A valine at the very end of the target chain marked one edge of the binding site, closing a strand that ran beside the binder's own last strand. The target was regulator of chromosome condensation 1/beta-lactamase-inhibitor protein II from Catenaria anguillulae PL171, possibly just one domain of it, and the binder was a 67-residue miniprotein. All structures and binding outcomes here came from computational prediction, and none was measured.

Target sequence: MPGALKQVQLDGNVVCGVNVADQIYCADQNIFFNLVWDPLPGRLMHVSVSNGRLYGVSRDGKIWYGESYKVPNWRQVPGEGRMVDLDVNVACHVALRSNNVFCAELGNDFANPQWFQVRGPQLKSVSVSIGRLYGITTRNQIVYTESLRNPRWTLVPGSLTQVELRGRIVCGVNDRDEIFCASGDVANPQWKQLNGALRHVSVSNGALYGVNRADMIYSAV

Starting binder: MPRPRYRLLSITPVAAFERDGERIVVLRGRYLEFDEDGRPTGRIREVVKEAVASFEFDGRTRYLVEV

Predicted structure:
Amino acid sequence: MPGALKQVQLDGNVVCGVNVADQIYCADQNIFFNLVWDPLPGRLMHVSVSNGRLYGVSRDGKIWYGESYKVPNWRQVPGEGRMVDLDVNVACHVALRSNNVFCAELGNDFANPQWFQVRGPQLKSVSVSIGRLYGITTRNQIVYTESLRNPRWTLVPGSLTQVELRGRIVCGVNDRDEIFCASGDVANPQWKQLNGALRHVSVSNGALYGVNRADMIYSAV
Amino acid sequence: MPRPRYRLLSITPVAAFERDGERIVVLRGRYLEFDEDGRPTGRIREVVKEAVASFEFDGRTRYLVEV
Repeated sequence: MPGALKQVQLDGNVVCGVNVADQIYCADQNIFFNLVWDPLPGRLMHVSVSNGRLYGVSRDGKIWYGESYKVPNWRQVPGEGRMVDLDVNVACHVALRSNNVFCAELGNDFANPQWFQVRGPQLKSVSVSIGRLYGITTRNQIVYTESLRNPRWTLVPGSLTQVELRGRIVCGVNDRDEIFCASGDVANPQWKQLNGALRHVSVSNGALYGVNRADMIYSAV
Repeated sequence: MPRPRYRLLSITPVAAFERDGERIVVLRGRYLEFDEDGRPTGRIREVVKEAVASFEFDGRTRYLVEV
């Protein structure tokens, strides 16, 4: 249903998300108080939008590419995942059964990713931005690497269940739905707790969207 | 039915009060309205909403609103 989402992903003035029934919605109007959600065909349990293009994961773990948030024309790509993140022409996913992390540098071929493993700990949440990766381990530890192909993981202080890195801003939520963000040196974040309660957040261009445990959708303005 | 599109002009705090020990800020958003063809209709839409939280981040006061 419009107005209730379990997961949202923001890129610029486009926000997409999925509801509890895996129905997909996007809004491309920057109306913070009265978003108009447009349904997309198909079902996904997790979606990511970047430069108008989509990657997503269906409940059976299949990974899908959509060429446009207006008319996705879904194509299945190789692999099986729990979640996916798209940053321009880099896609990353957490593998469905192993929680190993795979990324692809897509070039101009978004429908045929050449997955390579980002070696490191098992993760449940990942976010890629400009060749850098933030991750959350299955034990809620926060890890960071500045290289996908030759990762050098650092342990970031704190505990989160979900994280998103975009440019010089990193935000996430913990297992009590508390919200944390940092800006500037994302390798050494100075976490600031924000007021409110969310279970999933997305950040882009200094804007934040998120959803709470009642699937209510919020924006920071 | 075709849905109008909007472009944000401003978000302004217009009131503040306390409720249950929380400071509540009321925001007014002003939006330009566009028709389905992307042409301005000449109308400005105003929407008033309570922020559910406020906080300082990156040198600015930010407000969390339900959308």

Each variant was made from the best design so far, the incumbent, and compared with it. All mutations were in the binder.

## Variant 1: Y63T

Y63, in the binder's fifth and last strand, shared a backbone hydrogen bond with the target's terminal V221. Introduced into the binder, Y63T compromised the predicted affinity. The variant could not be placed reliably on the target. Threonine has the same backbone groups, so the larger side chain may have helped hold the strand in position.

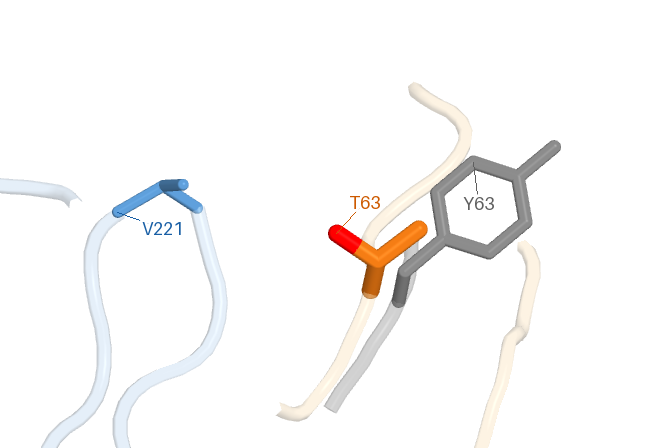
Y63T beside target V221, with the old side chain in gray, the new one in orange and the target's residues in blue. The close-ups each come from a single predicted structure, whose polar contacts are dashed; the description keeps to bonds found in a majority of the models.

## Variant 2: L64Q

Next along the strand, L64 rested against target Y218 and A220. The predicted affinity of the L64Q variant came out behind the incumbent's. Glutamine kept Y218 but lost A220, and other contacts shifted. A polar amide probably suited this largely nonpolar surface poorly.

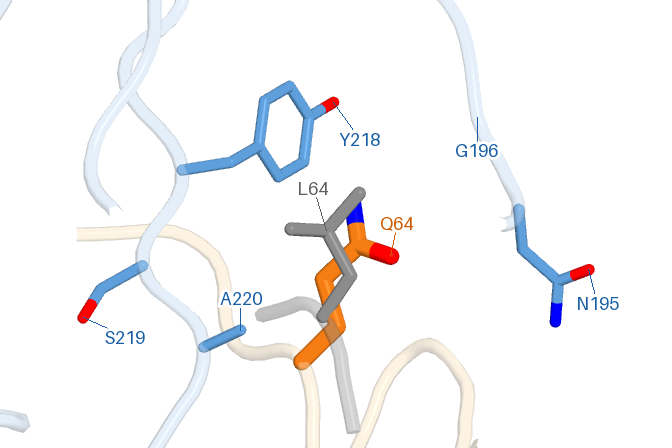
L64Q with target Y218, S219 and A220.

## Variant 3: R5K

R5, in the binder's first strand, formed a salt bridge with target D28 and touched Q29. With R5K in place, the binder appeared to match the incumbent in modelled binding. Lysine held no lasting contact with the target, which suggested that the salt bridge contributed little. R5 stayed.

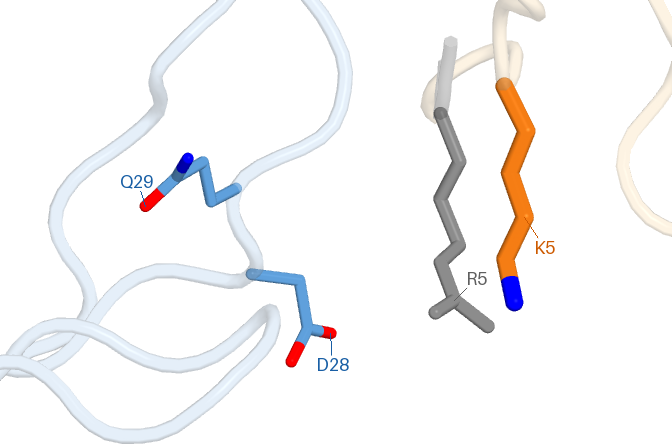
R5K near target D28 and Q29.

## Variant 4: R45L

R45, in the binder's third strand, only grazed target N34. The R45L mutation left the predicted affinity intact. Leucine found no persistent partner, so there was apparently little to gain or lose from this exchange, and it was not kept.

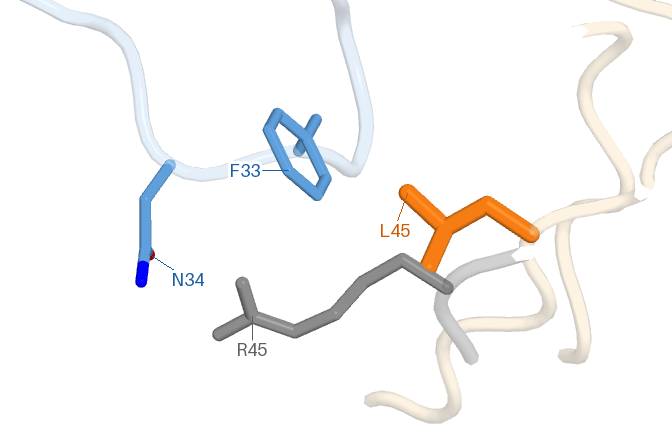
R45L near target F33 and N34.

## Variant 5: A53N and E66M

A53, in the binder's fourth strand, touched target N195, while E66, in the fifth, lay against M216 and Y218. Set against the incumbent, the A53N/E66M variant fell behind in computed affinity. Both new residues kept those partners, but binder V52 lost target Y218 and binder F57 lost K192. The fourth strand may have been disturbed, though neither mutation could be singled out.

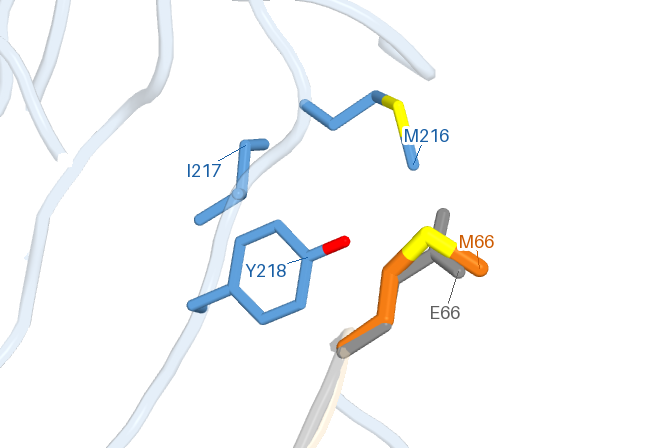
E66M with target M216, I217 and Y218.

## Variant 6: R62W

R62, in the binder's fifth strand, donated a hydrogen bond to the backbone of target G206. With R62W in place, the binder was predicted to outbind the incumbent. Tryptophan spread across target G206, A207, A220 and V221, while several contacts elsewhere came and went. These small residues probably offered a shallow nonpolar surface that a broad ring covered better than a flexible, charged chain. This variant became the incumbent.

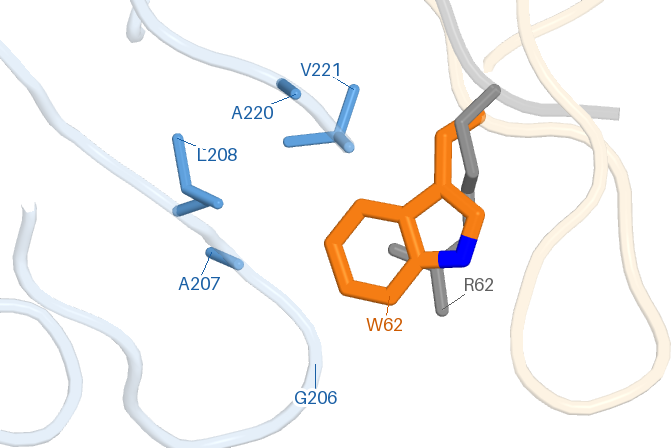
R62W with target G206, A207, A220 and V221.

## Variant 7: Y63F

Binder Y63 still made its backbone hydrogen bond with target V221. Introduced into the binder, Y63F conserved the predicted affinity. Phenylalanine kept that bond, although binder Y6 and Y31 lost touch with target N30. Taken with Y63T, this suggested that the ring mattered and the hydroxyl was dispensable. Y63 stayed.

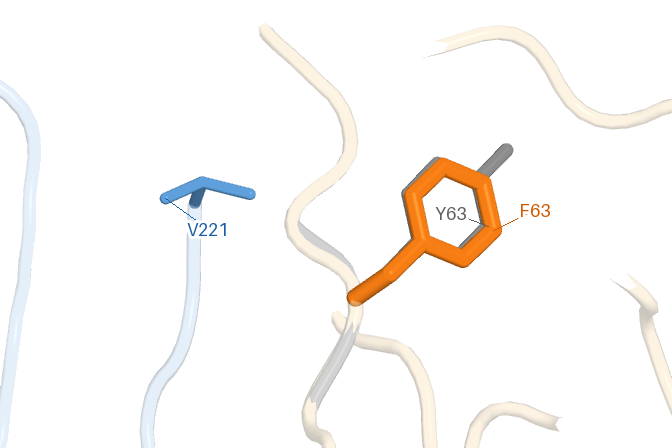
Y63F beside target V221.

## Variant 8: F57L

F57, in the binder's fourth strand, sat among target I169, C181, A182, S183 and L194. The modelled affinity of the F57L variant trailed the incumbent's. Leucine reached neither I169 nor L194, and binder S54 lost its hydrogen bond to target N195. Binder D58 and W62 picked up I169, but the smaller side chain probably left this mostly hydrophobic pocket underfilled.

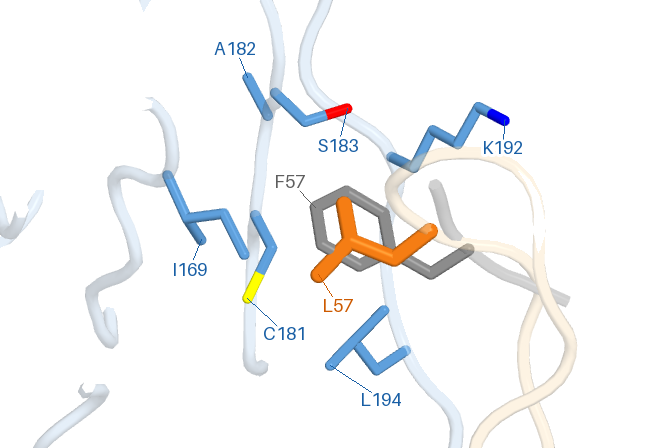
F57L among target I169, C181, A182, S183 and L194.

## Variant 9: G29Y

G29, in the binder's second strand, made only glancing contact with target F33. With G29Y in place, the binder appeared to equal the incumbent in predicted binding. Tyrosine settled against F33, but binder L27 lost that same ring, F55 lost target A220, and Y63 lost its backbone bond to V221. Gains and losses may have cancelled, and G29 stayed.

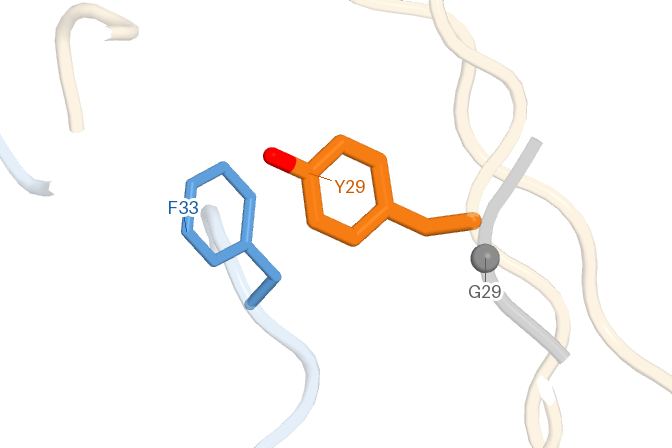
G29Y beside target F33.

## Variant 10: L64M

Binder L64 still lay over target Y218 and A220. Introducing L64M improved the predicted affinity. Methionine touched the same residues, so the contacts did not explain the gain, though unlike glutamine it preserved the position's nonpolar character. This variant became the incumbent.

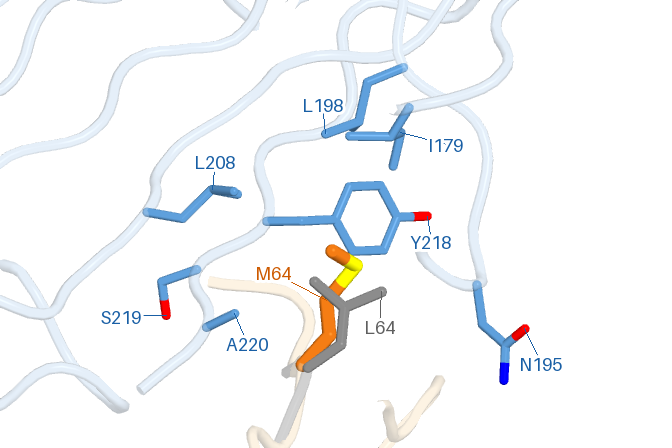
L64M with target Y218, A220 and nearby I179 and L208.

## Variant 11: Y6I and F55L

Y6, in the binder's first strand, touched target N30 and I31 and made a backbone hydrogen bond with N30. F55, in the fourth, spanned target L194 and A220. The predicted affinity of the Y6I/F55L variant came out far behind the incumbent's.

Isoleucine merely rested against N30, leucine kept only L194, and the salt bridge from binder R5 to target D28 disappeared. Removing aromatic rings from separate patches probably loosened both, but the loss could not be divided between the mutations.

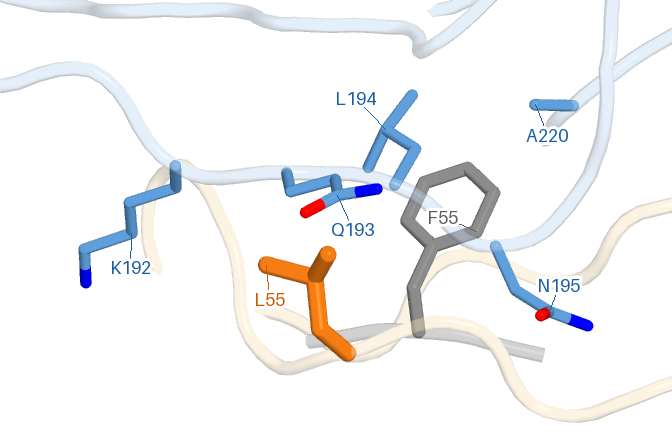
F55L with target L194, N195 and A220.

## Variant 12: E66R

In the incumbent, binder E66 leaned on target Y218. With E66R in place, predicted binding was about level with the incumbent's. Arginine touched both Y218 and M216. Tolerance of a charge reversal suggested that the contact came from the side chain's carbon stem more than its tip. E66 stayed.

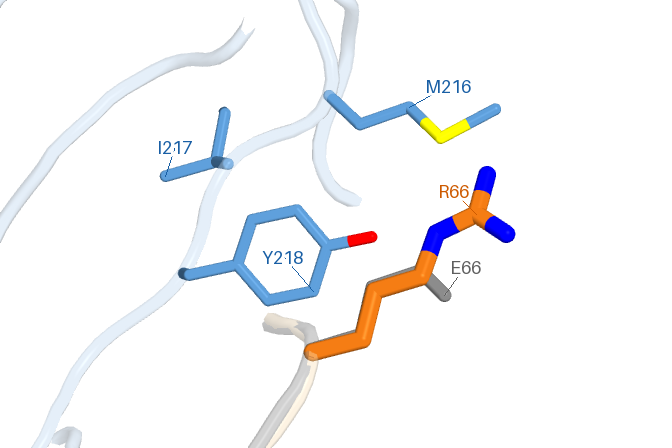
E66R with target M216, I217 and Y218.

## Variant 13: F55Y

Binder F55 bridged target L194 and A220. Introduced on its own, F55Y weakened the predicted affinity. Tyrosine lost A220, as leucine had, and binder F57 lost target L194. The spot seemed to favor phenylalanine's particular fit, perhaps lacking room or a polar partner for a hydroxyl.

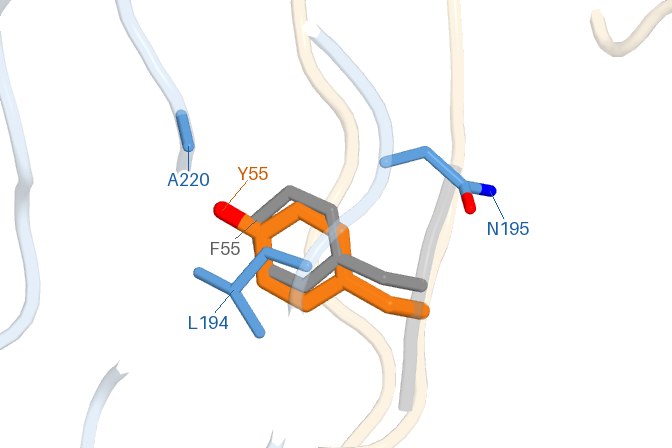
F55Y with target L194, N195 and A220.

## Variant 14: L8K and L27I

L8, in the binder's first strand, just brushed target N30, and L27, in the second, lay against F33. The computed affinity of the L8K/L27I variant came out ahead of the incumbent's.

Isoleucine switched to target F32, lysine only skimmed G206 and V221, and binder R5 gained contact with target D28. Isoleucine suits strands and may have fitted the aromatic loop better, but neither mutation was tested alone. Both were carried into the new incumbent.

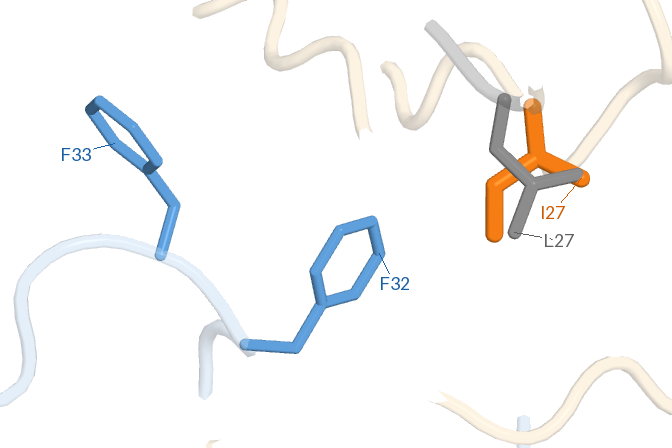
L27I with target F32 and F33.

## Variant 15: I27L and E66P

Binder I27 rested on target F32, and E66 on Y218. With I27L and E66P in place, the binder was predicted to underperform the incumbent. Leucine returned to F33, proline still touched Y218, and binder R5 lost target D28. Proline lacks a backbone NH and may have strained the last strand, but the reversion at position 27 could also have contributed.

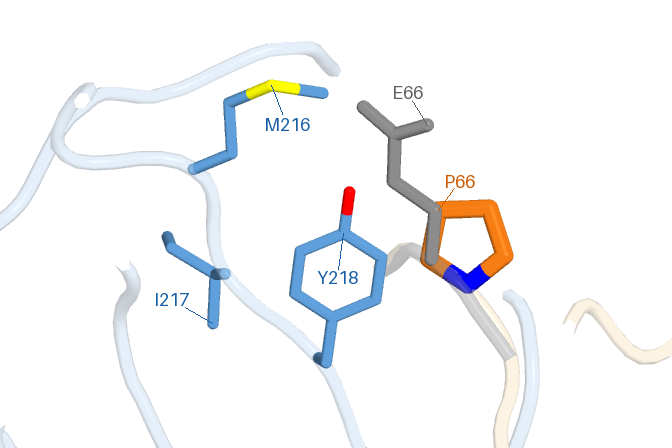
E66P with target M216, I217 and Y218.

## Variant 16: M64L and E66P

Binder M64 covered target Y218 and A220, with E66 also against Y218. Introduced together, M64L and E66P lowered the predicted affinity. Both positions kept their partners, so the contacts offered no explanation. Proline was common to this variant and the previous one, but each also undid an accepted mutation.

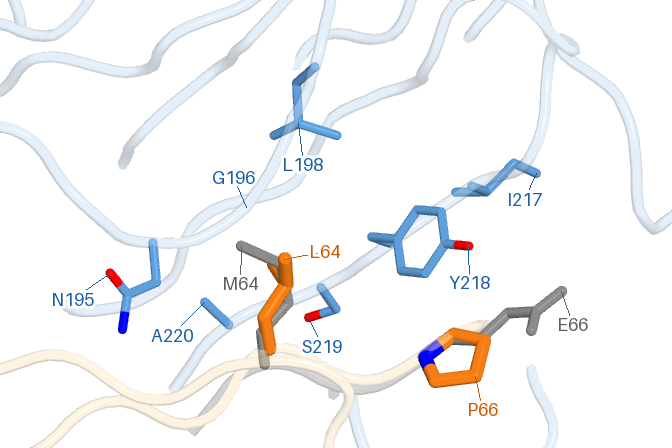
M64L and E66P with target I217, Y218, S219 and A220.

## Variant 17: M64L

Binder M64, over target Y218 and A220, was next changed alone. The predicted affinity of the M64L variant came out even with the incumbent's, and leucine kept both contacts. This pointed to proline as the main liability in the preceding pair. It also showed that methionine's earlier advantage was not consistent across backgrounds. M64 stayed.

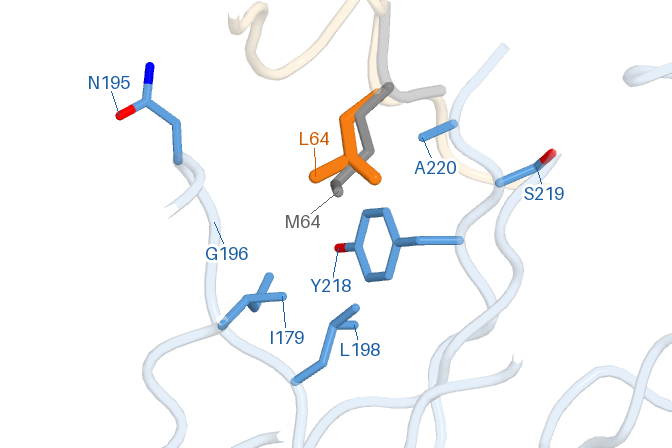
M64L with target Y218, A220 and nearby I179.

## Variant 18: R3Y and E66D

R3, in the binder's opening loop, formed a salt bridge with target D38 and touched Q29 and V36, while E66 lay against Y218. With R3Y and E66D in place, the binder fell short of the incumbent in modelled binding.

Tyrosine made no sustained contact, aspartate kept Y218, and binder I27 lost target F32. Losing the arginine may have freed that end of the binder, but aspartate is also a poor strand former, and the effects were not separated.

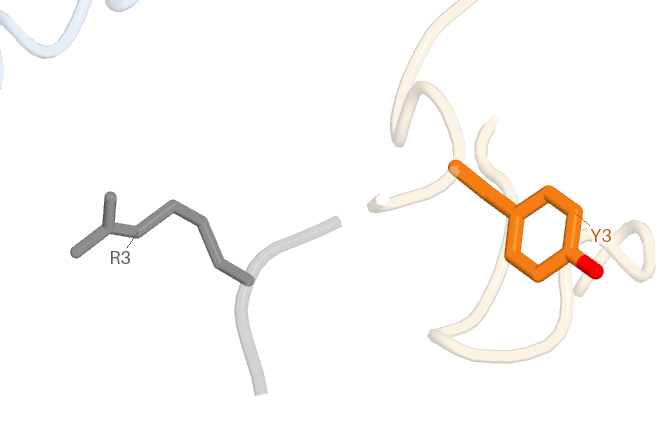
R3Y, with the old binder laid onto the new pose and no target residue close enough to be drawn.

## The resulting design

The best design was variant 14, carrying L8K, L27I, R62W and L64M. It was predicted to bind far better than the starting design, with a confidently modelled interface.

Final binder: MPRPRYRKLSITPVAAFERDGERIVVIRGRYLEFDEDGRPTGRIREVVKEAVASFEFDGRTWYMVEV

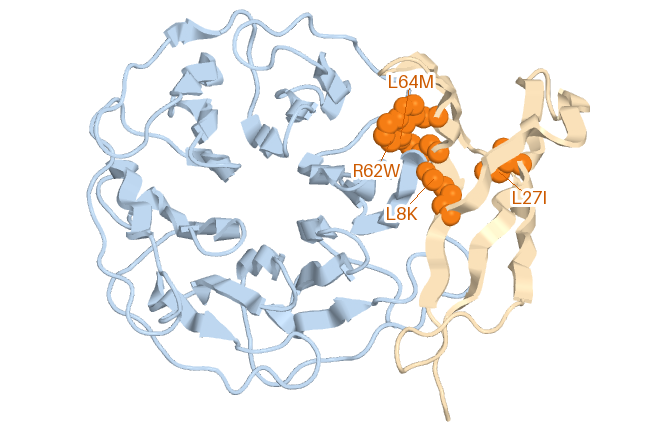
The whole final complex, with the target in pale blue, the binder in pale orange and the side chains that differ from the start as orange spheres.

## What the target wanted

The predictions favored a paired strand, with binder Y63, V65 and V67 bonded through their backbones to target V221, S219 and I217. Along it, they favored tryptophan at binder position 62 over target G206, A207, A220 and V221, an aromatic ring at 63, and methionine or leucine at 64 over Y218 and A220. Position 66 accepted a long side chain of either charge. Threonine at 63, glutamine at 64 and probably proline at 66 were the choices to avoid.

In the neighboring strand, the predictions favored phenylalanine at both 55 and 57, the first spanning target L194 and A220 and the second filling the pocket between I169 and L194. Tyrosine at 55 and leucine at 57 each reduced predicted affinity.

At the target loop from D28 to D38, the favored arrangement had binder I27 against F32, Y6 against I31 and R3 paired with D38, though the evidence for these came from double mutations. Lysine at binder position 5, leucine at 45 and tyrosine at 29 brought no predicted benefit. Overall, the predictions favored well-fitted nonpolar side chains on either side of an undisturbed strand pairing.